# Minibinder edits against ribosomal protein uS9

The target is small ribosomal subunit protein uS9 from the Parcubacteria group.

Target sequence: MKSQPKGKYFEAVGRRKTAIARVRYYPGAEKLVGKNGIKINGRDYENYFPSLRYRNSILAPLRTLKVDEGYIEVRVQGGGIMAQSEAILMGIARAMVKFSEGYKKVLRASGHLTRDSRMVERKKYGLRKARRAHQWKKR

Starting binder: GKLEIELAELIEAYGEYERLLAHQKRMLAASLGEDAEAYRIAVQITEDMLQIMRVQMAGARRKIQ

The predicted pose of the binder on its target:
């Protein structure tokens, strides 16, 4: 019934904390990515992420691009469930840019191409841990 | 329970999207041409995501009752 898609794919890796997600987007597959076209570690994404919070996260780049055709295969490991969902989001966004460079500006404006979009407003202070880490350990 | 934890997760994510929206609106106001168009699209999509999450949070609140 449902077999692994074959054909050209665009592959990218997303990372968040210790989570690593390898994402492959198959644009020619006869599937609908927002419905039955996302597999994560061999499971449908709705099975892998029963919580709406994480489903919203991995669907966000596809919603931003209004992409509904194709198939996405994900291999994810490490981290907790939230970190995995963020790693997958990044991996999907990066794979879509490899498929079409024209998506880059919109995905960047949408915050999907940064390692942590929640950190857009929070910058690392030189006064805090980064400054401390650079200096005091080397004595 | 599970529903309360899931609702709390939705509320937290909603706040993250609100901050993203504020950033996008500032970038839109500071942008011209194709960059402004990209931010205009991003603003619309983020607003749509916030609406989806509002519906989801309302549904979760009803089920907790």
């Amino acid at each position: 019934m449902k077999s692994q898609p074959k054909g050209k794919y665009f592959e990218a890796v997303g990372r968040r904390k210790t989570a690593i997600a390898r994402v492959r987007y198959y644009p020619g597959a006869e599937k609908l990515v927002g419905k039955n076209g996302i597999k994560i570690n061999g499971r449908d994404y709705e099975n892998y992420f029963p919580s709406l919070r994480y489903r919203n996260s991995i669907l966000a780049p596809l919603r931003t691009l209004k992409v509904d055709e194709g198939y996405i295969e994900v291999r994810v490991q490490g981290g907790g469930i939230m970190a995995q969902s963020e790693a997958i989001l990044m991996g999907i966004a990066r794979a879509m840019v490899k498929f079409s460079e024209g998506y880059k500006k919109v995905l960047r404006a949408s915050g999907h191409l940064t390692r942590d979009s929640r950190m857009v407003e929070r910058k690392k202070y030189g006064l805090r841990k980064a400054r401390r880490a650079h200096q005091w350990k080397k004595r | 329970g599970k529903l309360e934890i899931e609702l709390a997760e939705l509320i937290e994510a909603y706040g993250e999207y609100e901050r993203l929206l504020a950033h996008q609106k500032r970038m839109l106001a500071a942008s011209l041409g194709e960059d402004a168009e990209a931010y205009r699209i991003a603003v619309q999509i983020t607003e749509d995501m916030l609406q989806i999450m509002r519906v989801q949070m309302a549904g979760a609140r009803r089920k907790i009752q």

All structures and effects described here are computed predictions, and none has been checked by experiment.

## Step 1: A13Y and I52Y

Each step edits the template, the best design so far, beginning with the starting binder. What follows from placing a tyrosine on each of its helices?

Prediction: The pair is computed to be unfavorable and is dropped. Binder A13 rests against target R53, and binder I52 against target R63, but the variant has no reliable pose. Either ring might crowd the interface.

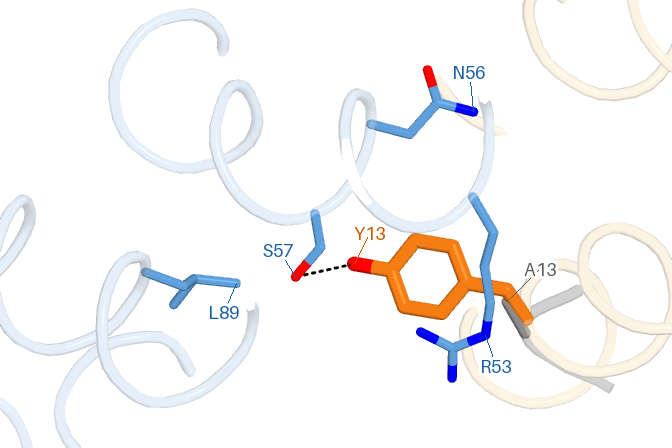
A13Y with target R53, N56, S57 and L89, showing the old side chain in gray, the new one in orange and target residues in blue. Dashes in these pictures mark polar contacts in a single prediction; the text follows the consensus of the predictions, so the two can differ.

## Step 2: L20K and A30E

How does the binder fare with two new charges on helix 1?

Prediction: Predicted affinity rises, and both edits enter the template. Where L20 only grazes target S110, K20 donates a hydrogen bond to its backbone, and the pose shifts. Position 30 has no lasting contact before or after, so lysine is the likelier contributor, though it is not tested alone.

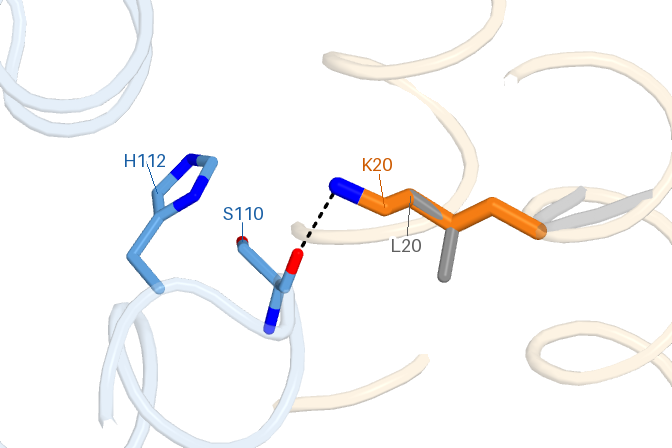
L20K with target S110 and H112, the old binder overlaid on the new pose.

## Step 3: E6Y

What does an aromatic ring do near the start of helix 1?

Prediction: Predicted affinity is lower, so the template stands. Binder E6 lies against target L52, whereas Y6 only brushes target R53, Y54 and M82 in a different pose. Trading steady packing for glancing contacts may explain the decline.

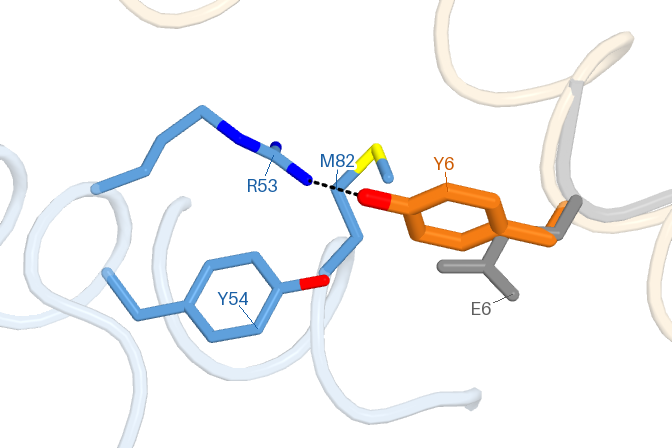
E6Y with target R53, Y54 and M82, the old binder overlaid on the new pose.

## Step 4: E6D and A13K

What if helix 1 takes a shorter acid and a lysine?

Prediction: Predicted affinity falls sharply, and neither edit is kept. The template's E6 and A13 touch target L52 and R53 respectively, while the variant cannot be placed with confidence. Lysine could repel that arginine, but its effect cannot be separated from that of E6D.

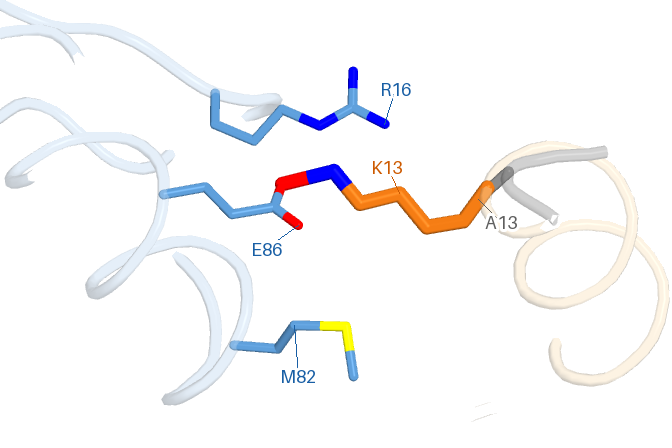
A13K with target R16, M82 and E86, the old binder overlaid on the new pose.

## Step 5: E9D and D35V

What comes of shortening an acid on helix 1 and replacing one on helix 2 with valine?

Prediction: This is computed to be strongly unfavorable, and the template stays. Binder E9 hydrogen-bonds to target S51 and leans on R53, while binder D35 has no stable partner in this template. The variant's pose is uncertain. Aspartate's shorter reach or valine's weaker helix preference might be responsible.

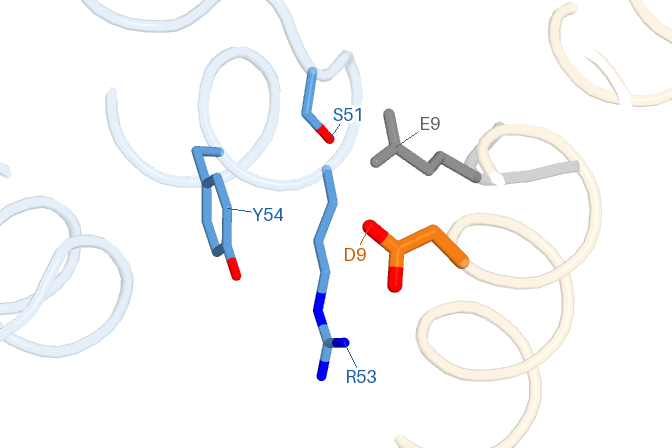
E9D with target S51, R53 and Y54.

## Step 6: E12Y and A38R

How do tyrosine on helix 1 and arginine on helix 2 affect binding?

Prediction: Predicted affinity is far lower, and both are discarded. In the template, E12 forms a salt bridge with target R53, and A38 sits against target K105. No dependable pose emerges afterward. Losing the charge pair could hurt, as could putting arginine beside lysine.

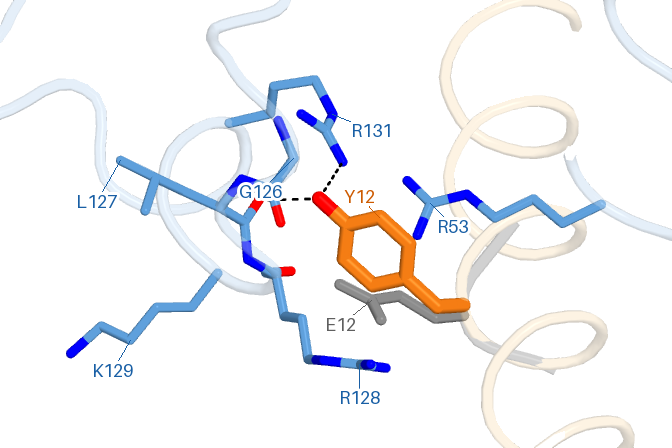
E12Y with target R53, G126, L127, R128, K129 and R131, the old binder overlaid on the new pose.

## Step 7: I45A

What happens when an isoleucine in mid-helix 2 shrinks to alanine?

Prediction: Predicted affinity rises greatly, and A45 joins the template. Both side chains pack against target T64, and binder M49 loses its contact with target R63. The contacts alone do not explain the gain, though the small, helix-favoring alanine may seat the helix more comfortably.

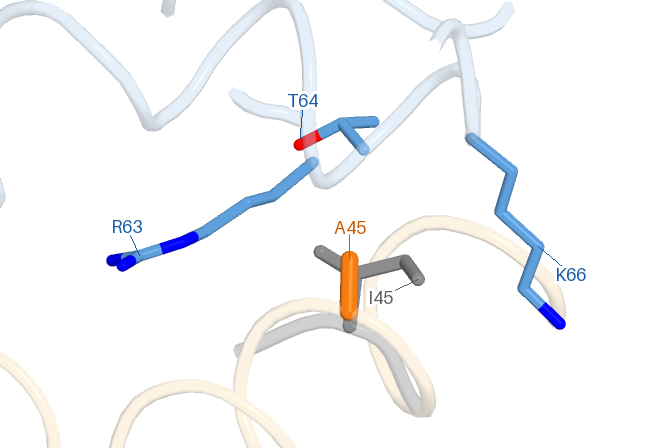
I45A with target R63, T64 and K66.

## Step 8: E6Y and A60L

What does tyrosine early in helix 1 do alongside leucine late in helix 2?

Prediction: The combination is computed to be favorable and is carried forward. Binder position 6 moves its packing from target L52 to P50 and S51. Binder L60 lightly touches target L52, where alanine had no steady contact. E6Y alone was unfavorable earlier, so the leucine or the intervening I45A may make the difference.

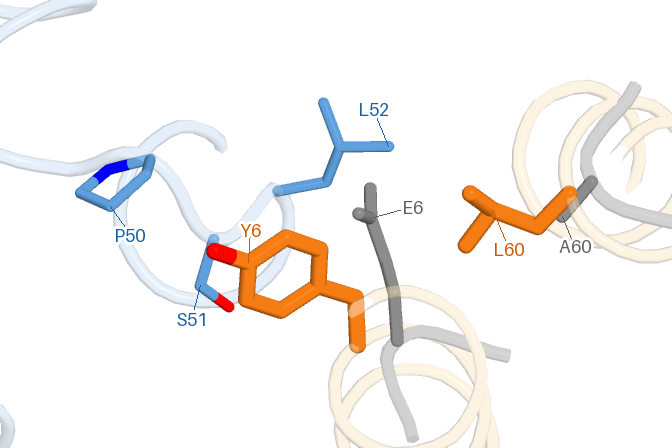
E6Y and A60L with target P50, S51 and L52.

## Step 9: E9K

What is the effect of reversing this charge on helix 1?

Prediction: Predicted affinity is about the same, and the template keeps E9. Lysine gives up the hydrogen bond to target S51 but still lies along R53. This suggests that a long side chain matters more here than its charge.

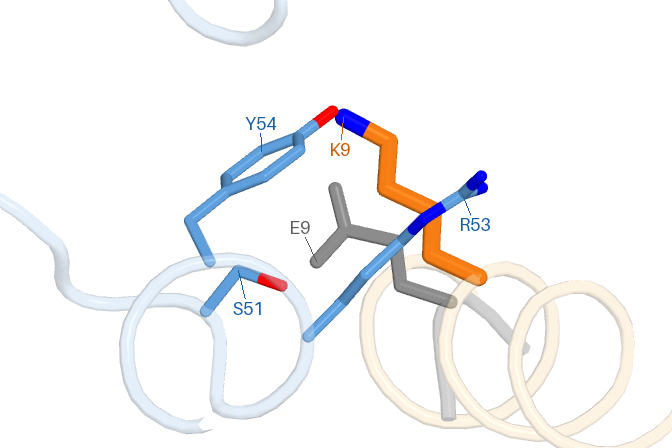
E9K with target S51, R53 and Y54.

## Step 10: Y6N and M49Q

How does the binder respond to a new amide on each helix?

Prediction: Predicted affinity hardly moves, so neither is adopted. Binder N6 trades tyrosine's contacts with target P50 and S51 for packing and a backbone hydrogen bond at target L52. Binder M49 rests on target N56 and A60, whereas Q49 hydrogen-bonds to target R63 and the N56 backbone. The polar bonds may offset lost packing.

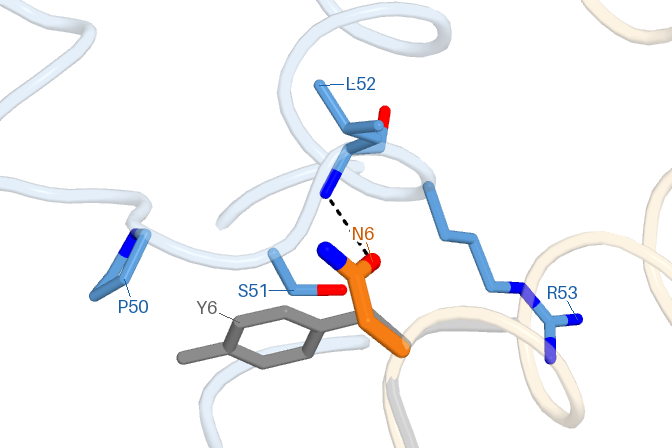
Y6N with target P50, S51, L52 and R53.

## Step 11: E12V and E16L

What if two glutamates on helix 1 become hydrophobic?

Prediction: The pair is computed to be roughly neutral, leaving the template as it is. Binder E16's salt bridge with target R53 gives way to a faint leucine contact, and position 12 only skims that arginine either way. The bridge appears dispensable, perhaps because water competes for these charges.

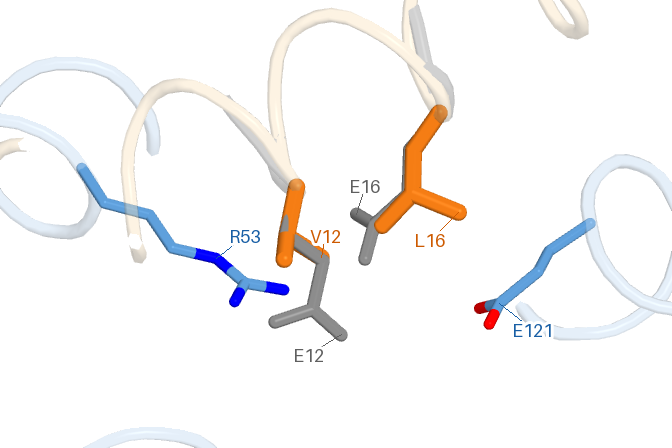
E16L and E12V with target R53 and E121, the old binder overlaid on the new pose.

## Step 12: E16D and D48N

What do a shorter acid on helix 1 and an amide on helix 2 change?

Prediction: Predicted affinity holds about level, and the edits are set aside. Binder D16 preserves the salt bridge with target R53, and position 48 has no persistent contact in either form, which fits the similar outcome.

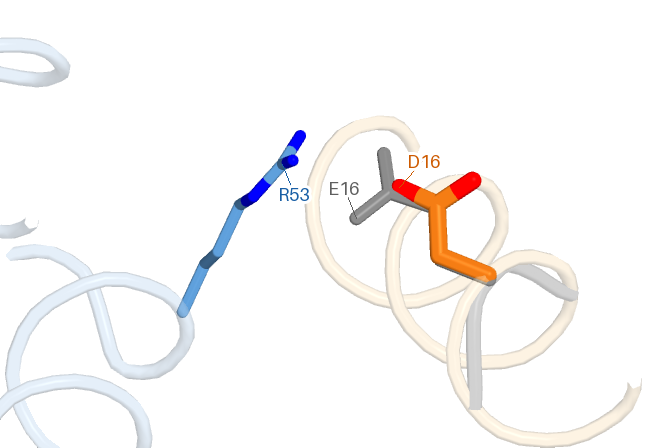
E16D with target R53.

## Step 13: D35W and A42H

How does helix 2 fare with two new rings?

Prediction: Predicted affinity falls steeply, and the template is retained. Binder D35 now forms a salt bridge with target K105, and binder A42 nestles against target A109 and S110. The variant has no trustworthy pose. Removing the charge or crowding the alanine's site could each contribute.

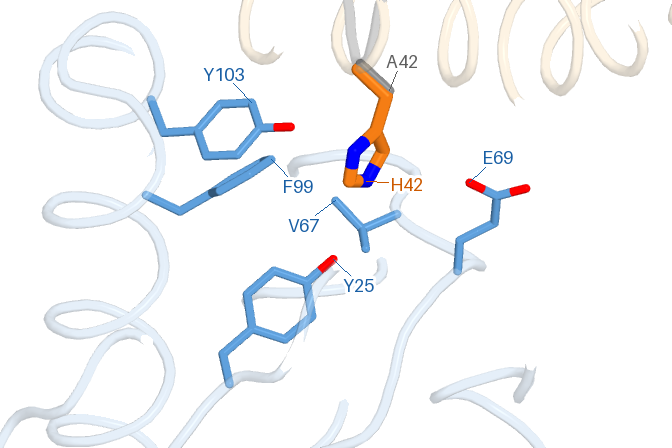
A42H with target Y25, V67, E69, F99 and Y103, the old binder overlaid on the new pose.

## Step 14: Y6E and A13F

What results when helix 1 regains a glutamate and takes a phenylalanine?

Prediction: Predicted affinity is essentially unchanged, and neither edit is kept. Binder position 6 leaves target P50 and S51 to pack against L52 and hydrogen-bond to its backbone. Binder F13 keeps alanine's contact with target R53 and adds N56 and S57, while binder M49 regains target R63. A ring evidently can fit at 13, so bulk there is a doubtful explanation for step 1.

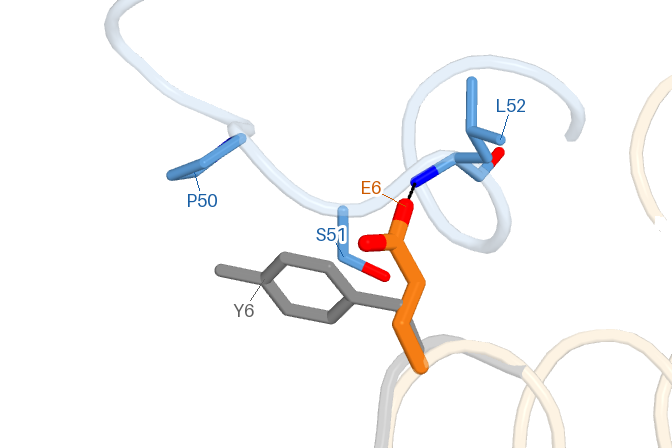
Y6E with target P50, S51 and L52.

## Step 15: A42Q

What does a longer, polar side chain do at this helix 2 position?

Prediction: The edit is computed to be highly unfavorable, and A42 stays. Glutamine still touches target A109 and S110 and adds a hydrogen bond to the A109 backbone. However, the pose shifts: binder K20 loses its bond to target S110, and binder D35 and A38 lose target K105. The extra bulk probably displaces the binder, which may also apply to histidine in step 13.

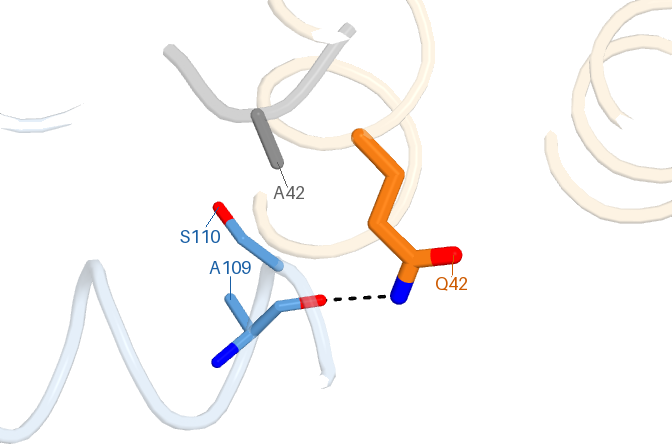
A42Q with target A109 and S110.

## Step 16: Q24E and I52L

What follows from an acid on helix 1 and a differently branched side chain on helix 2?

Prediction: Predicted affinity is similar, so the template stands. Binder position 24 grazes target A109 and S110 in both forms. I52's packing against target R63 becomes light leucine contact with target N56 and R63, apparently at little net cost.

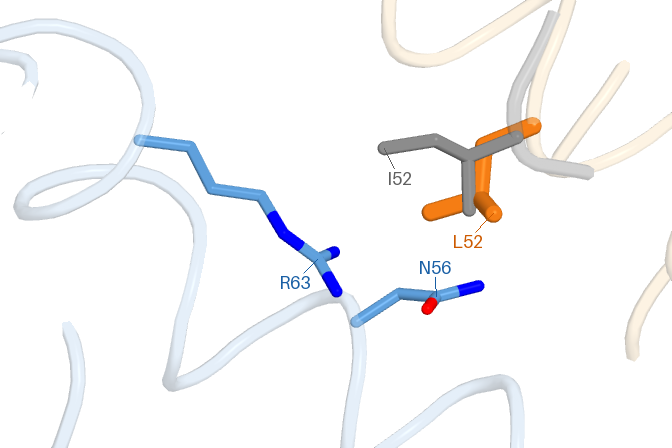
I52L with target N56 and R63.

## The design with E6Y, L20K, A30E, I45A and A60L

The best design overall combines steps 2, 7 and 8. Its predicted affinity is far higher than the starting binder's, and its interface is modelled with confidence.

Final binder: GKLEIYLAELIEAYGEYERKLAHQKRMLAESLGEDAEAYRIAVQATEDMLQIMRVQMAGLRRKIQ

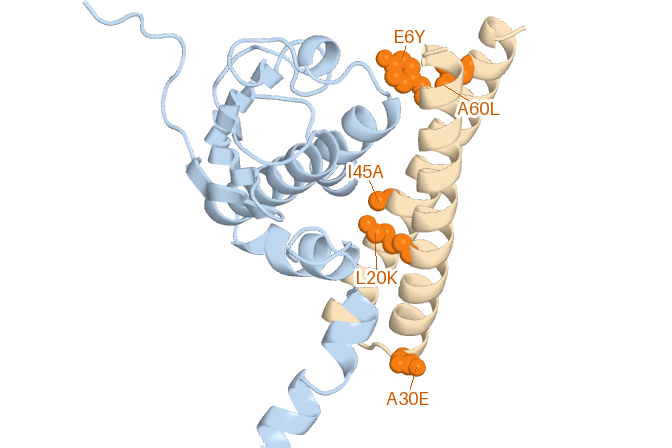
The final complex, with the target pale blue, the binder pale orange and side chains that differ from the start as orange spheres.

## What this target wants from a binder

On helix 1, the predictions favor binder positions 6, 9, 10 and 13 covering target P50 to R53, with leucine at 10 and probably a long side chain at 9. Positions 6, 13 and 16 accept varied chemistry. Lysine at 20 offers a hydrogen bond to the target S110 backbone.

On helix 2, they most clearly favor alanine at 42, facing target A109 and S110, and at 45, facing target T64. Binder D35 pairs with target K105, while binder A38, Y39 and I41 pack across target K105, V106 and A109. Hydrophobic M49 and I52 and polar Q56 cover the target helix running from L52 to R63.

The predictions argue against larger residues at binder positions 42 and 45, even for an extra hydrogen bond. With less certainty, because these edits come in pairs, they also discourage positive charge at 13 or 38, aspartate at 6 or 9, hydrophobic residues at 35 and tyrosine at 12 or 52.